An antibody against a BamD-like lipoprotein, one variant at a time

The target was an outer membrane lipoprotein BamD-like domain-containing protein from Spirochaetota: MFKKTLFSSFLLLVFFGCSSVNVRPLSELSDPRLIFEEGLKLVSAKEYNMAMDYFNFILTNYSQPENEKYYSWALYETGFCFYMLGDDKQALDHFNLVLGSAKTRGPRNLASLLKDKISRGNGYKNTSYN
The starting antibody, heavy and light variable domains, each numbered sequentially: VH: EVQLVESGGGLVQPGGSLRLSCAASGFTFLLDFIHWVRQAPGKGLEWVGLIIPYFGFAIYDPKFQDRATISADNSKNTAYLQMNSLRAEDTAVYYCAREDDFPFEYWGQGTLVTVSS VL: DIQMTQSPSSLSASVGDRVTITCRASRDVRGDVNWYQQKPGKAPKVLIYYADTLAEGVPSRFSGSGSGTDYTLTISSLQPEDFATYYCLQDFWPLDTFGQGTKVEIK

Predicted complex (target, then binder):
């Protein structure tokens, strides 16, 4: 029947999402800076769901206050990923967590800017990441 | 050790432009902020703006926004300040400074720009 | 936009004196006030982060305090190397803002 052909095409579609950007797997990373860098590569490739796996790993395993910088940036980037996926509720929830807790001002300033853009009904269209 | 070295200062005529460099060593640009701060002779410190070099995202004091551009070349680990339409009041020592975990933790030595006919 | 007003703009003091410099913000800056020392011909050097946190390597005679709009730098016993200009900086609001500076001179 055609099940084998459909399964083959389905497997190729799954791998295409992973093969469009070269990232190191989380199992090989133990430095929150390196984990964050791989997450940023995925953001640049518009792989927002995969990027959030890396940022959430930071949020789970590298808590404040010892990891204030990368925790705060990961929290902001998670909100940004939700914003780019069109989930304004989750984006706002994460930006409010940044504004309530972050001591690193980069995340605070960017969270505030995107929060304002959501309230005006505009998408954040011109953010570029390397 | 972390170092910042400004260069590109000198004598410039009114209406001219400056392009300053801030060469960084002892760290690689990621989430660092590179600030530009200036100080006119005998005057206080004046913040010009910043860049987050990894993102290419820059913020300026509104007083400079229409004639200043802060940029970075991450392959050279160097940030830049371009200012146009220079006037005598732009005569100053220009500093770059790094913010990582703490604001303005490391400063360069400064480079003097003199705007004079 | 936010303004940072330092007081006094200058002072004369002797070695051993207690020196107090104040900085008033035009809005609440939530304790995000930093203090810098600058000697002639040199780049500024950080003394205090976040109102009251002493930077690494800074002598314990320096201390900071304050909240809301009012912040203070104190030198408990002035030393010869402390004759310099001192600046506050707020970095809570998006545009960083320096105070105008306080020159501490030998009496």
């Amino acid at each position: 029947m055609f099940k084998k052909t459909l399964f083959s095409s389905f497997l190729l579609l799954v791998f295409f999402g992973c093969s469009s950007v070269n990232v190191r797997p989380l199992s090989e990373l133990s430095d929150p800076r390196l984990i964050f860098e791989e997450g940023l590569k995925l953001v640049s490739a518009k792989e927002y769901n995969m990027a959030m796996d890396y940022f959430n790993f930071i949020l789970t395993n590298y808590s404040q206050p010892e990891n204030e910088k990368y925790y705060s940036w990961a929290l902001y980037e998670t909100g940004f990923c939700f914003y780019m996926l069109g989930d304004d509720k989750q984006a706002l929830d994460h930006f409010n967590l940044v504004l309530g807790s972050a001591k690193t001002r980069g995340p605070r300033n960017l969270a505030s800017l995107l929060k304002d853009k959501i309230s005006r009904g505009n998408g954040y269209k011109n953010t570029s990441y390397n | 050790e972390v170092q910042l070295v400004e260069s590109g200062g000198g004598l410039v005529q009114p209406g001219g432009s400056l392009r300053l460099s801030c060469a960084a060593s002892g760290f690689t640009f990621l989430l660092d902020f590179i600030h530009w701060v200036r100080q006119a002779p005998g005057k206080g410190l004046e913040w010009v703006g910043l860049i987050i070099p990894y993102f290419g995202f820059a913020i300026y004091d509104p007083k400079f926004q229409d004639r200043a551009t802060i940029s970075a070349d991450n392959s050279k680990n160097t940030a830049y300040l371009q200012m146009n339409s220079l006037r005598a009041e732009d005569t100053a020592v220009y500093y770059c400074a790094r913010e990582d975990d703490f604001p303005f933790e490391y400063w360069g030595q400064g480079t003097l720009v003199t705007v004079s006919s | 936009d936010i303004q940072m007003t330092q007081s006094p703009s200058s002072l004369s003091a002797s070695v051993g004196d207690r020196v107090t410099i104040t900085c008033r913000a035009s809005r609440d800056v939530r304790g995000d006030v930093n203090w810098y020392q600058q000697k002639p011909g040199k780049a500024p050097k950080v003394l205090i982060y976040y109102a009251d946190t002493l930077a690494e390597g800074v002598p314990s005679r320096f201390s900071g305090s304050g909240s809301g709009t009012d912040y203070t730098l104190t030198i408990s016993s002035l030393q010869p190397e402390d004759f310099a200009t001192y600046y506050c900086l707020q970095d809570f609001w998006p545009l960083d803002t320096f105070g105008q500076g306080t020159k501490v001179e030998i009496k």

Everything here is computed, not measured: a structure prediction model supplied the structures, and each effect comes from comparing how it scored the interfaces.

The first variant carried two mutations in CDR-L3, light-chain Phe92→Asn and light-chain Trp93→Tyr. It ranked better than the starting design, so both mutations were carried forward. Phe92 had packed against the target's Arg108, while Trp93 had made no steady contact. In the new model Asn92 held nothing steadily, Tyr93 only grazed the target's Arg105, and the antibody shifted its pose. Those contacts don't explain the gain, and the pair can't be separated.

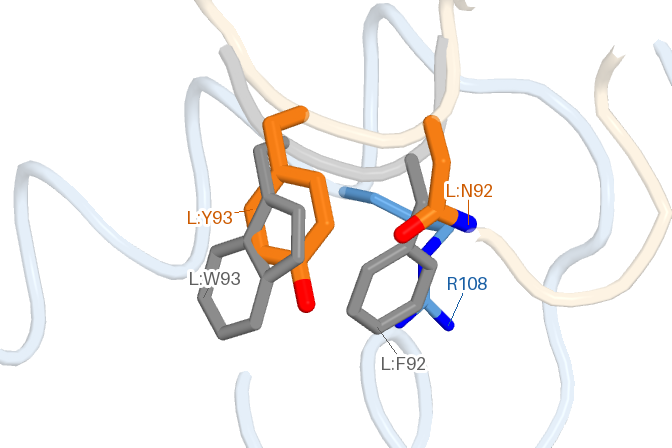
Light-chain Trp93→Tyr and Phe92→Asn, with the old side chains in gray, the new ones in orange and the target's Arg108 in blue. Each close-up shows one of several predicted models, with close polar atoms joined by dashes; the text follows the consensus of the predictions, so the two can differ.

Next came heavy-chain Leu30→Gln in CDR-H1 with heavy-chain Glu99→Asp in CDR-H3. By the model, this variant was far less likely to bind, and the running best stood. Leu30 had packed on the target's Arg33 and Glu37, and Glu99 had formed a salt bridge with its Arg105. The model couldn't settle on a pose for the variant, so its new contacts are unknown. One possible reason is that Asp, a carbon shorter than Glu, reached Arg105 less well.

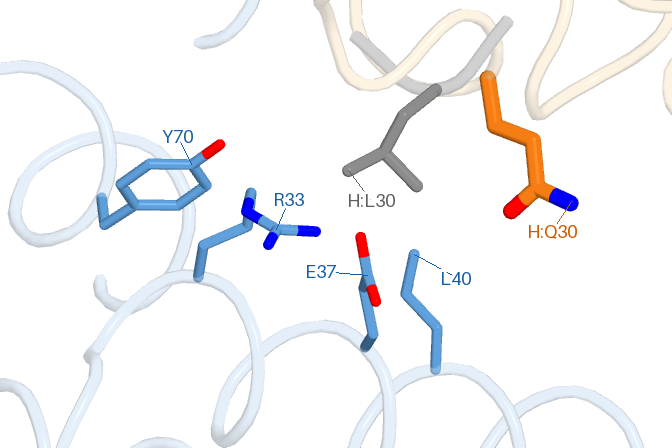
Heavy-chain Leu30→Gln beside the target's Arg33, Glu37, Leu40 and Tyr70.

The third variant paired two CDR-H2 mutations, heavy-chain Leu50→Tyr and heavy-chain Phe57→Ile. Computed binding stayed about level, and neither was adopted. Leu50 had just brushed the target's Arg105; Tyr50 hydrogen-bonded to its Asn109 instead. Phe57 had packed on the target's Leu110 and Leu113, and Ile57 kept only Leu110. In the shifted pose, heavy-chain Phe55 picked up Leu110 while heavy-chain Leu31 let go of Lys69. Gains and losses may simply have offset each other.

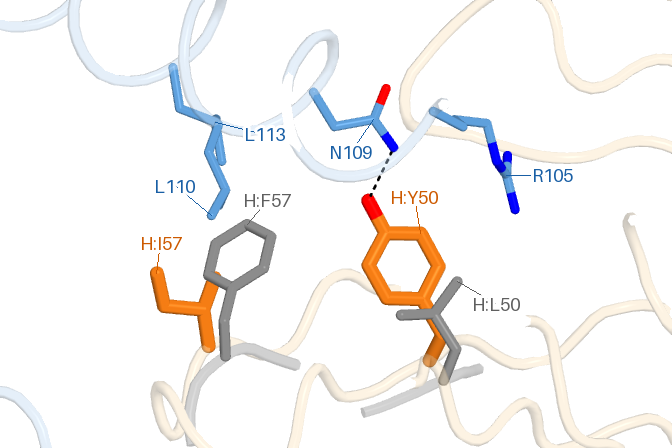
Heavy-chain Phe57→Ile and Leu50→Tyr near the target's Arg105, Asn109, Leu110 and Leu113.

Staying in CDR-H2, the next variant had heavy-chain Ile52→Val and heavy-chain Gly56→Gln. Predicted affinity was lower, and the running best was kept. Ile52 had packed on the target's Trp73, whereas Val52 merely touched Leu110. Gly56 had skimmed Asn130, and Gln56 found no steady partner. Phe55 again gained Leu110 and Leu31 again lost Lys69. Val is smaller than Ile, which may have cost the contact with Trp73, though the two mutations came together.

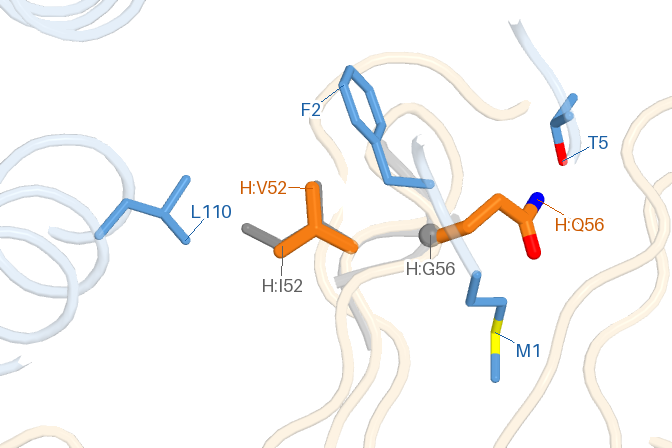
Heavy-chain Ile52→Val and Gly56→Gln, the old binder laid onto the new pose, with the target's Met1, Phe2, Thr5 and Leu110.

Heavy-chain Tyr54→Arg in CDR-H2 was then combined with heavy-chain Asp100→Glu in CDR-H3. This one ranked worse, so neither went forward. Position 54 packed on the target's Leu40 both before and after. Asp100, however, had held a salt bridge to the target's Lys69, and Glu100 made only slight contact there. Glu has the same charge but is longer, so the fit around Lys69 may matter as well as the charge. New packing by heavy-chain Leu30 on Leu40 and by Phe55 on Leu110 didn't make up the difference.

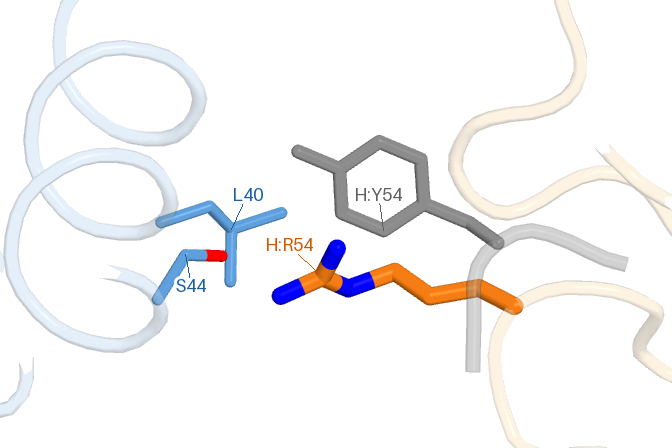
Heavy-chain Tyr54→Arg with the target's Leu40 and Ser44.

Heavy-chain Phe57→Thr was tried alone. The mutation was predicted to diminish binding, and Phe57 stayed. Its ring had packed on the target's Leu110 and Leu113; Thr57 had no steady contact, and the pose moved. Thr is smaller and more polar, probably a poor match for two leucines.

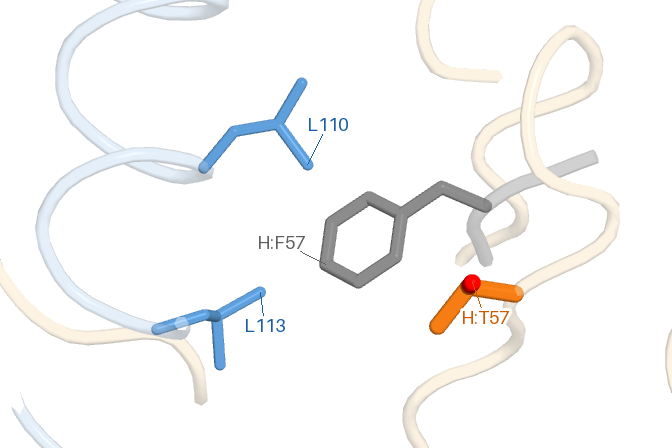
Heavy-chain Phe57→Thr beside the target's Leu110 and Leu113.

Another single mutation followed in CDR-H1, heavy-chain Leu31→Phe. Computed binding went down sharply, leaving the running best unchanged. Leu31 had sat among four target residues, Phe36, Lys69, Tyr70 and Trp73. With Phe there, the model gave no pose it could trust. The likeliest reading is that the bulkier ring didn't fit a space that suited leucine.

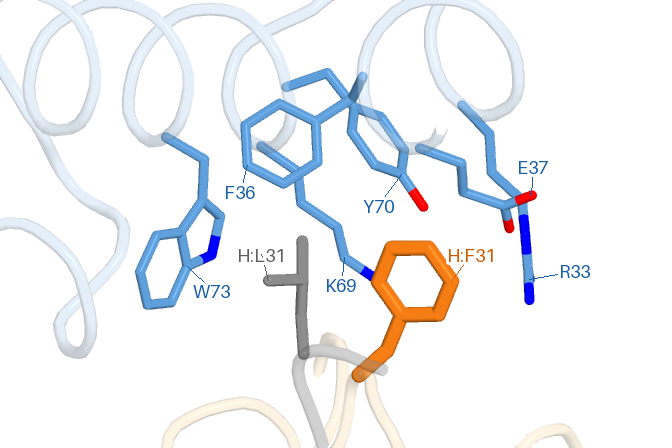
Heavy-chain Leu31→Phe, the variant laid onto the earlier design's pose, with the target's Arg33, Phe36, Glu37, Lys69, Tyr70 and Trp73.

Then heavy-chain Leu30→Arg was paired with heavy-chain Asp100→Gln. It ranked far worse, and both were dropped. The running best had Leu30 packed on the target's Arg33 and Glu37, and Asp100 in its salt bridge with Lys69. The variant's pose was too uncertain to show what replaced them. Gln carries no charge, so it can't form that salt bridge, which may account for part of the loss.

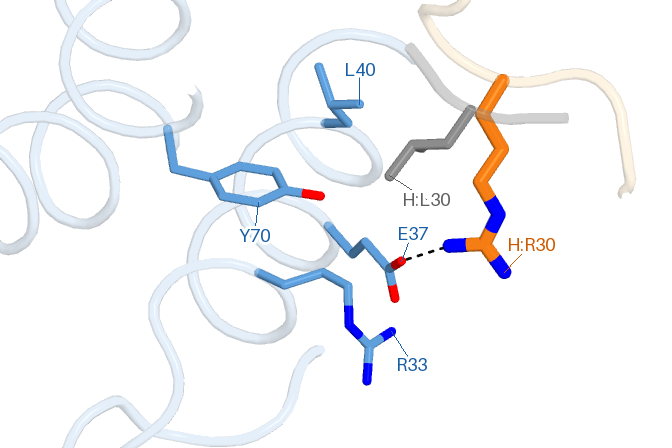
Heavy-chain Leu30→Arg near the target's Arg33, Glu37, Leu40 and Tyr70.

Heavy-chain Phe33→Tyr in CDR-H1 came with light-chain Tyr93→Asn in CDR-L3. By the model, the variant was less likely to bind, and the earlier residues remained. Phe33 had packed on the target's Arg105 and Gly106, while Tyr93 had only grazed Arg105. Again there was no reliable pose. The hydroxyl that Tyr adds may have been unwelcome at position 33, but the pairing leaves that open.

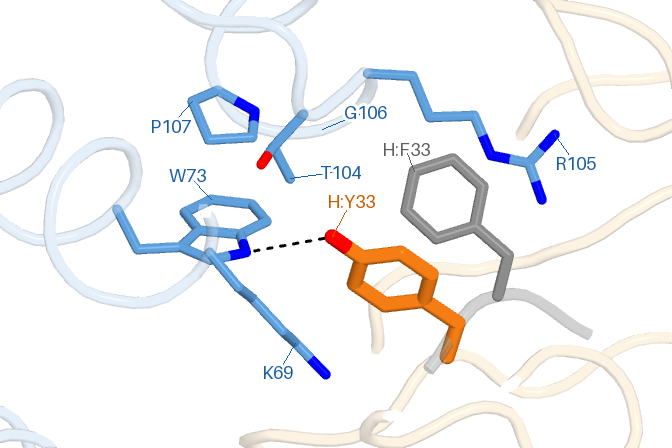
Heavy-chain Phe33→Tyr with the target's Lys69, Trp73, Thr104, Arg105, Gly106 and Pro107.

The same heavy-chain position came up again as Phe33→Leu, now with light-chain Asp32→Phe in CDR-L1. Predicted affinity was higher, and this pair joined the running best. Leu33 kept the packing on the target's Arg105 and Gly106. Asp32 had touched nothing steadily, but Phe32 packed on the target's Lys103 and Arg108. Elsewhere, heavy-chain Ile52 gained Leu110, Ile59 gained Leu113, and Glu99 added packing on Arg105. An aromatic ring can lie well against long, positively charged side chains, which may be part of the gain.

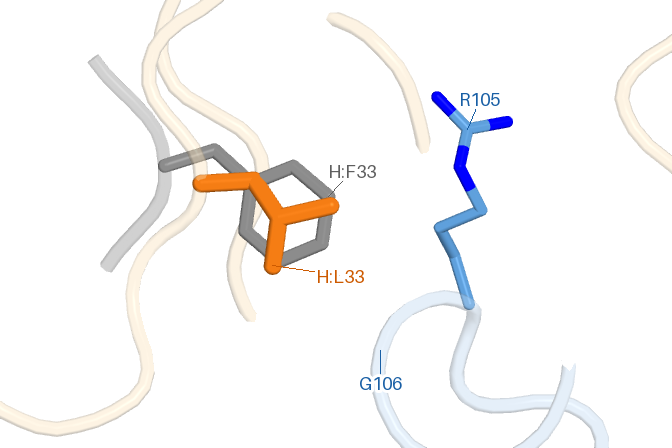
Heavy-chain Phe33→Leu beside the target's Arg105 and Gly106.

Heavy-chain Leu31→Met and heavy-chain Phe57→Ser were made together on that new background. The pair was predicted to diminish binding severely, and the running best held. Met31 still packed on the target's Phe36 and Trp73 but lost Tyr70. Ser57 gave up Leu110 and Leu113 for Tyr129, and Phe55 gained Glu77. Small, polar Ser probably suited the leucine patch badly; how much Met31 contributed can't be told.

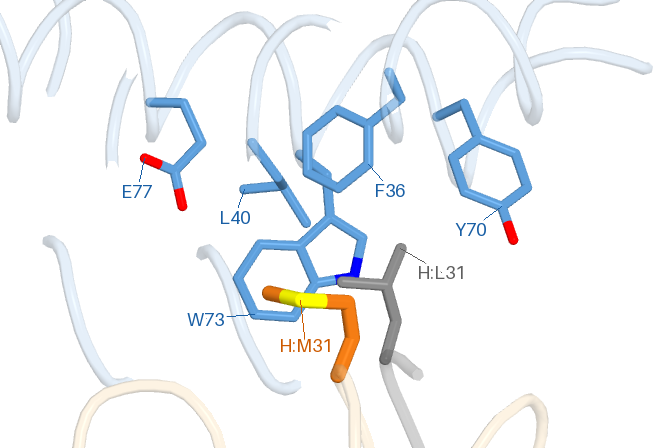
Heavy-chain Leu31→Met near the target's Phe36, Leu40, Tyr70, Trp73 and Glu77.

Heavy-chain Leu30→His was tested by itself. It ranked about the same as the running best, and Leu30 was retained. Packing on the target's Arg33 and Glu37 gave way to a hydrogen bond with Glu37, in a slightly different pose. One kind of contact seems to have stood in for the other.

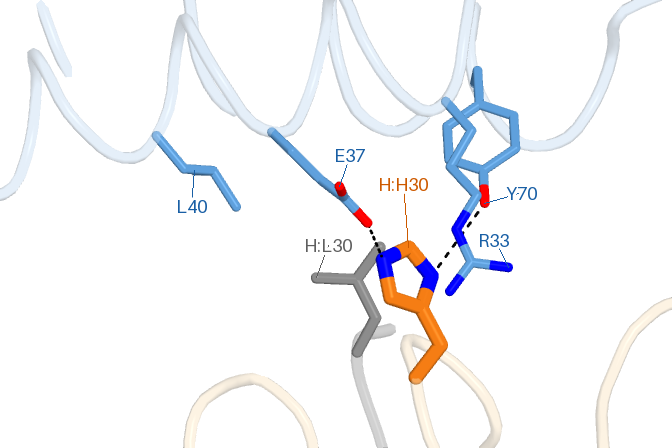
Heavy-chain Leu30→His with the target's Arg33, Glu37, Leu40 and Tyr70.

Next, heavy-chain Phe57→Leu was joined by light-chain Phe32→Asn. Computed binding fell a long way, so neither was kept. Leu57 still packed on both Leu110 and Leu113 of the target. Asn32, by contrast, lost Lys103 and Arg108. Light-chain Tyr50 also lost Lys103, light-chain Asp91 its salt bridge with Arg108, and heavy-chain Leu30 its packing on Arg33. The contacts point towards losing the ring at light-chain 32, though the pair doesn't prove it.

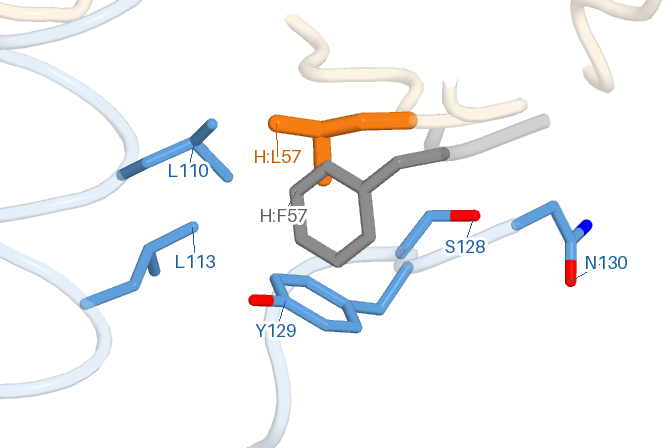
Heavy-chain Phe57→Leu beside the target's Leu110, Leu113, Ser128, Tyr129 and Asn130.

The next variant replaced two acidic residues, with heavy-chain Glu99→Tyr and light-chain Asp91→Glu. It ranked worse, and both originals stayed. Glu99 had packed on and salt-bridged the target's Arg105; Tyr99 had no steady contact. Asp91 had salt bridges to Arg105 and Arg108 and a backbone hydrogen bond to Arg108, but Glu91 only brushed the two arginines. Heavy-chain Leu30 and Leu31 lost contacts too. Removing the negative charge opposite Arg105 is a plausible cause, but the two effects remain tangled.

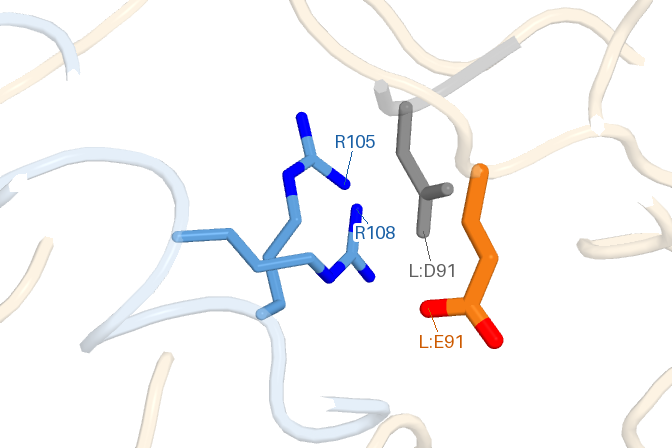
Light-chain Asp91→Glu near the target's Arg105 and Arg108.

Light-chain Pro94→Leu, in CDR-L3, was a single mutation. It was predicted to boost binding and became part of the running best. Pro94 had packed on the target's Leu113. Leu94 kept that, added packing on Asn109, and made a backbone hydrogen bond to Arg105. Leu30's packing on Arg33 and Asp91's salt bridge with Arg108 were lost. Leucine's more flexible side chain may have made the wider contact possible.

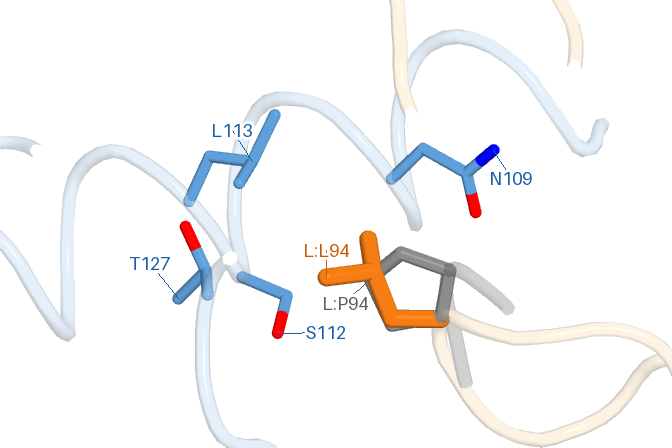
Light-chain Pro94→Leu with the target's Asn109, Ser112, Leu113 and Thr127.

That variant was the best overall, ranking far better than the start, with a predicted interface of moderate confidence: VH: EVQLVESGGGLVQPGGSLRLSCAASGFTFLLDLIHWVRQAPGKGLEWVGLIIPYFGFAIYDPKFQDRATISADNSKNTAYLQMNSLRAEDTAVYYCAREDDFPFEYWGQGTLVTVSS VL: DIQMTQSPSSLSASVGDRVTITCRASRDVRGFVNWYQQKPGKAPKVLIYYADTLAEGVPSRFSGSGSGTDYTLTISSLQPEDFATYYCLQDNYLLDTFGQGTKVEIK

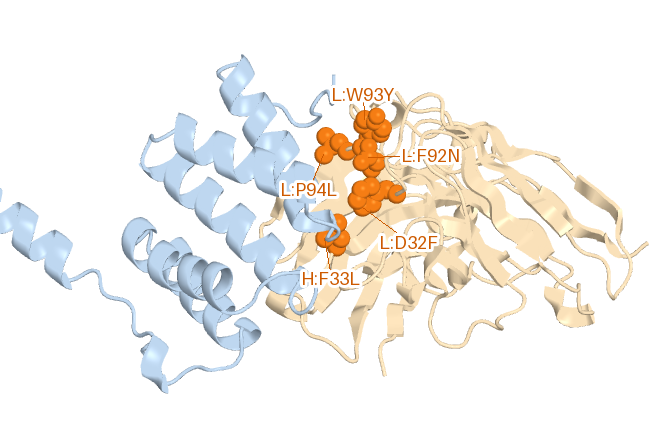
The whole final complex, target in pale blue and binder in pale orange, with the side chains that differ from the start as orange spheres.

So what does this target want from a binder? The predictions favor leucine at heavy-chain 31, among Phe36, Lys69, Tyr70 and Trp73: Phe alone was far worse, and Met fared badly in a pair. At heavy-chain 57 they favor a greasy side chain over Leu110 and Leu113. Thr alone hurt, Ser hurt in a pair, and Ile was tolerated alongside another mutation. Heavy-chain 30 accepts Leu or His. Acids belong opposite the target's basic residues, with heavy-chain Glu99 and light-chain Asp91 facing Arg105 and heavy-chain Asp100 facing Lys69. Every swap there ranked worse, even between Asp and Glu, though always in pairs. Phe at light-chain 32, over Lys103 and Arg108, looks favorable but was never isolated. Leu at light-chain 94 has the clearest support, since it was predicted to help on its own. What to avoid, then, is extra bulk at heavy-chain 31, small polar residues at heavy-chain 57, and casual changes to the acids.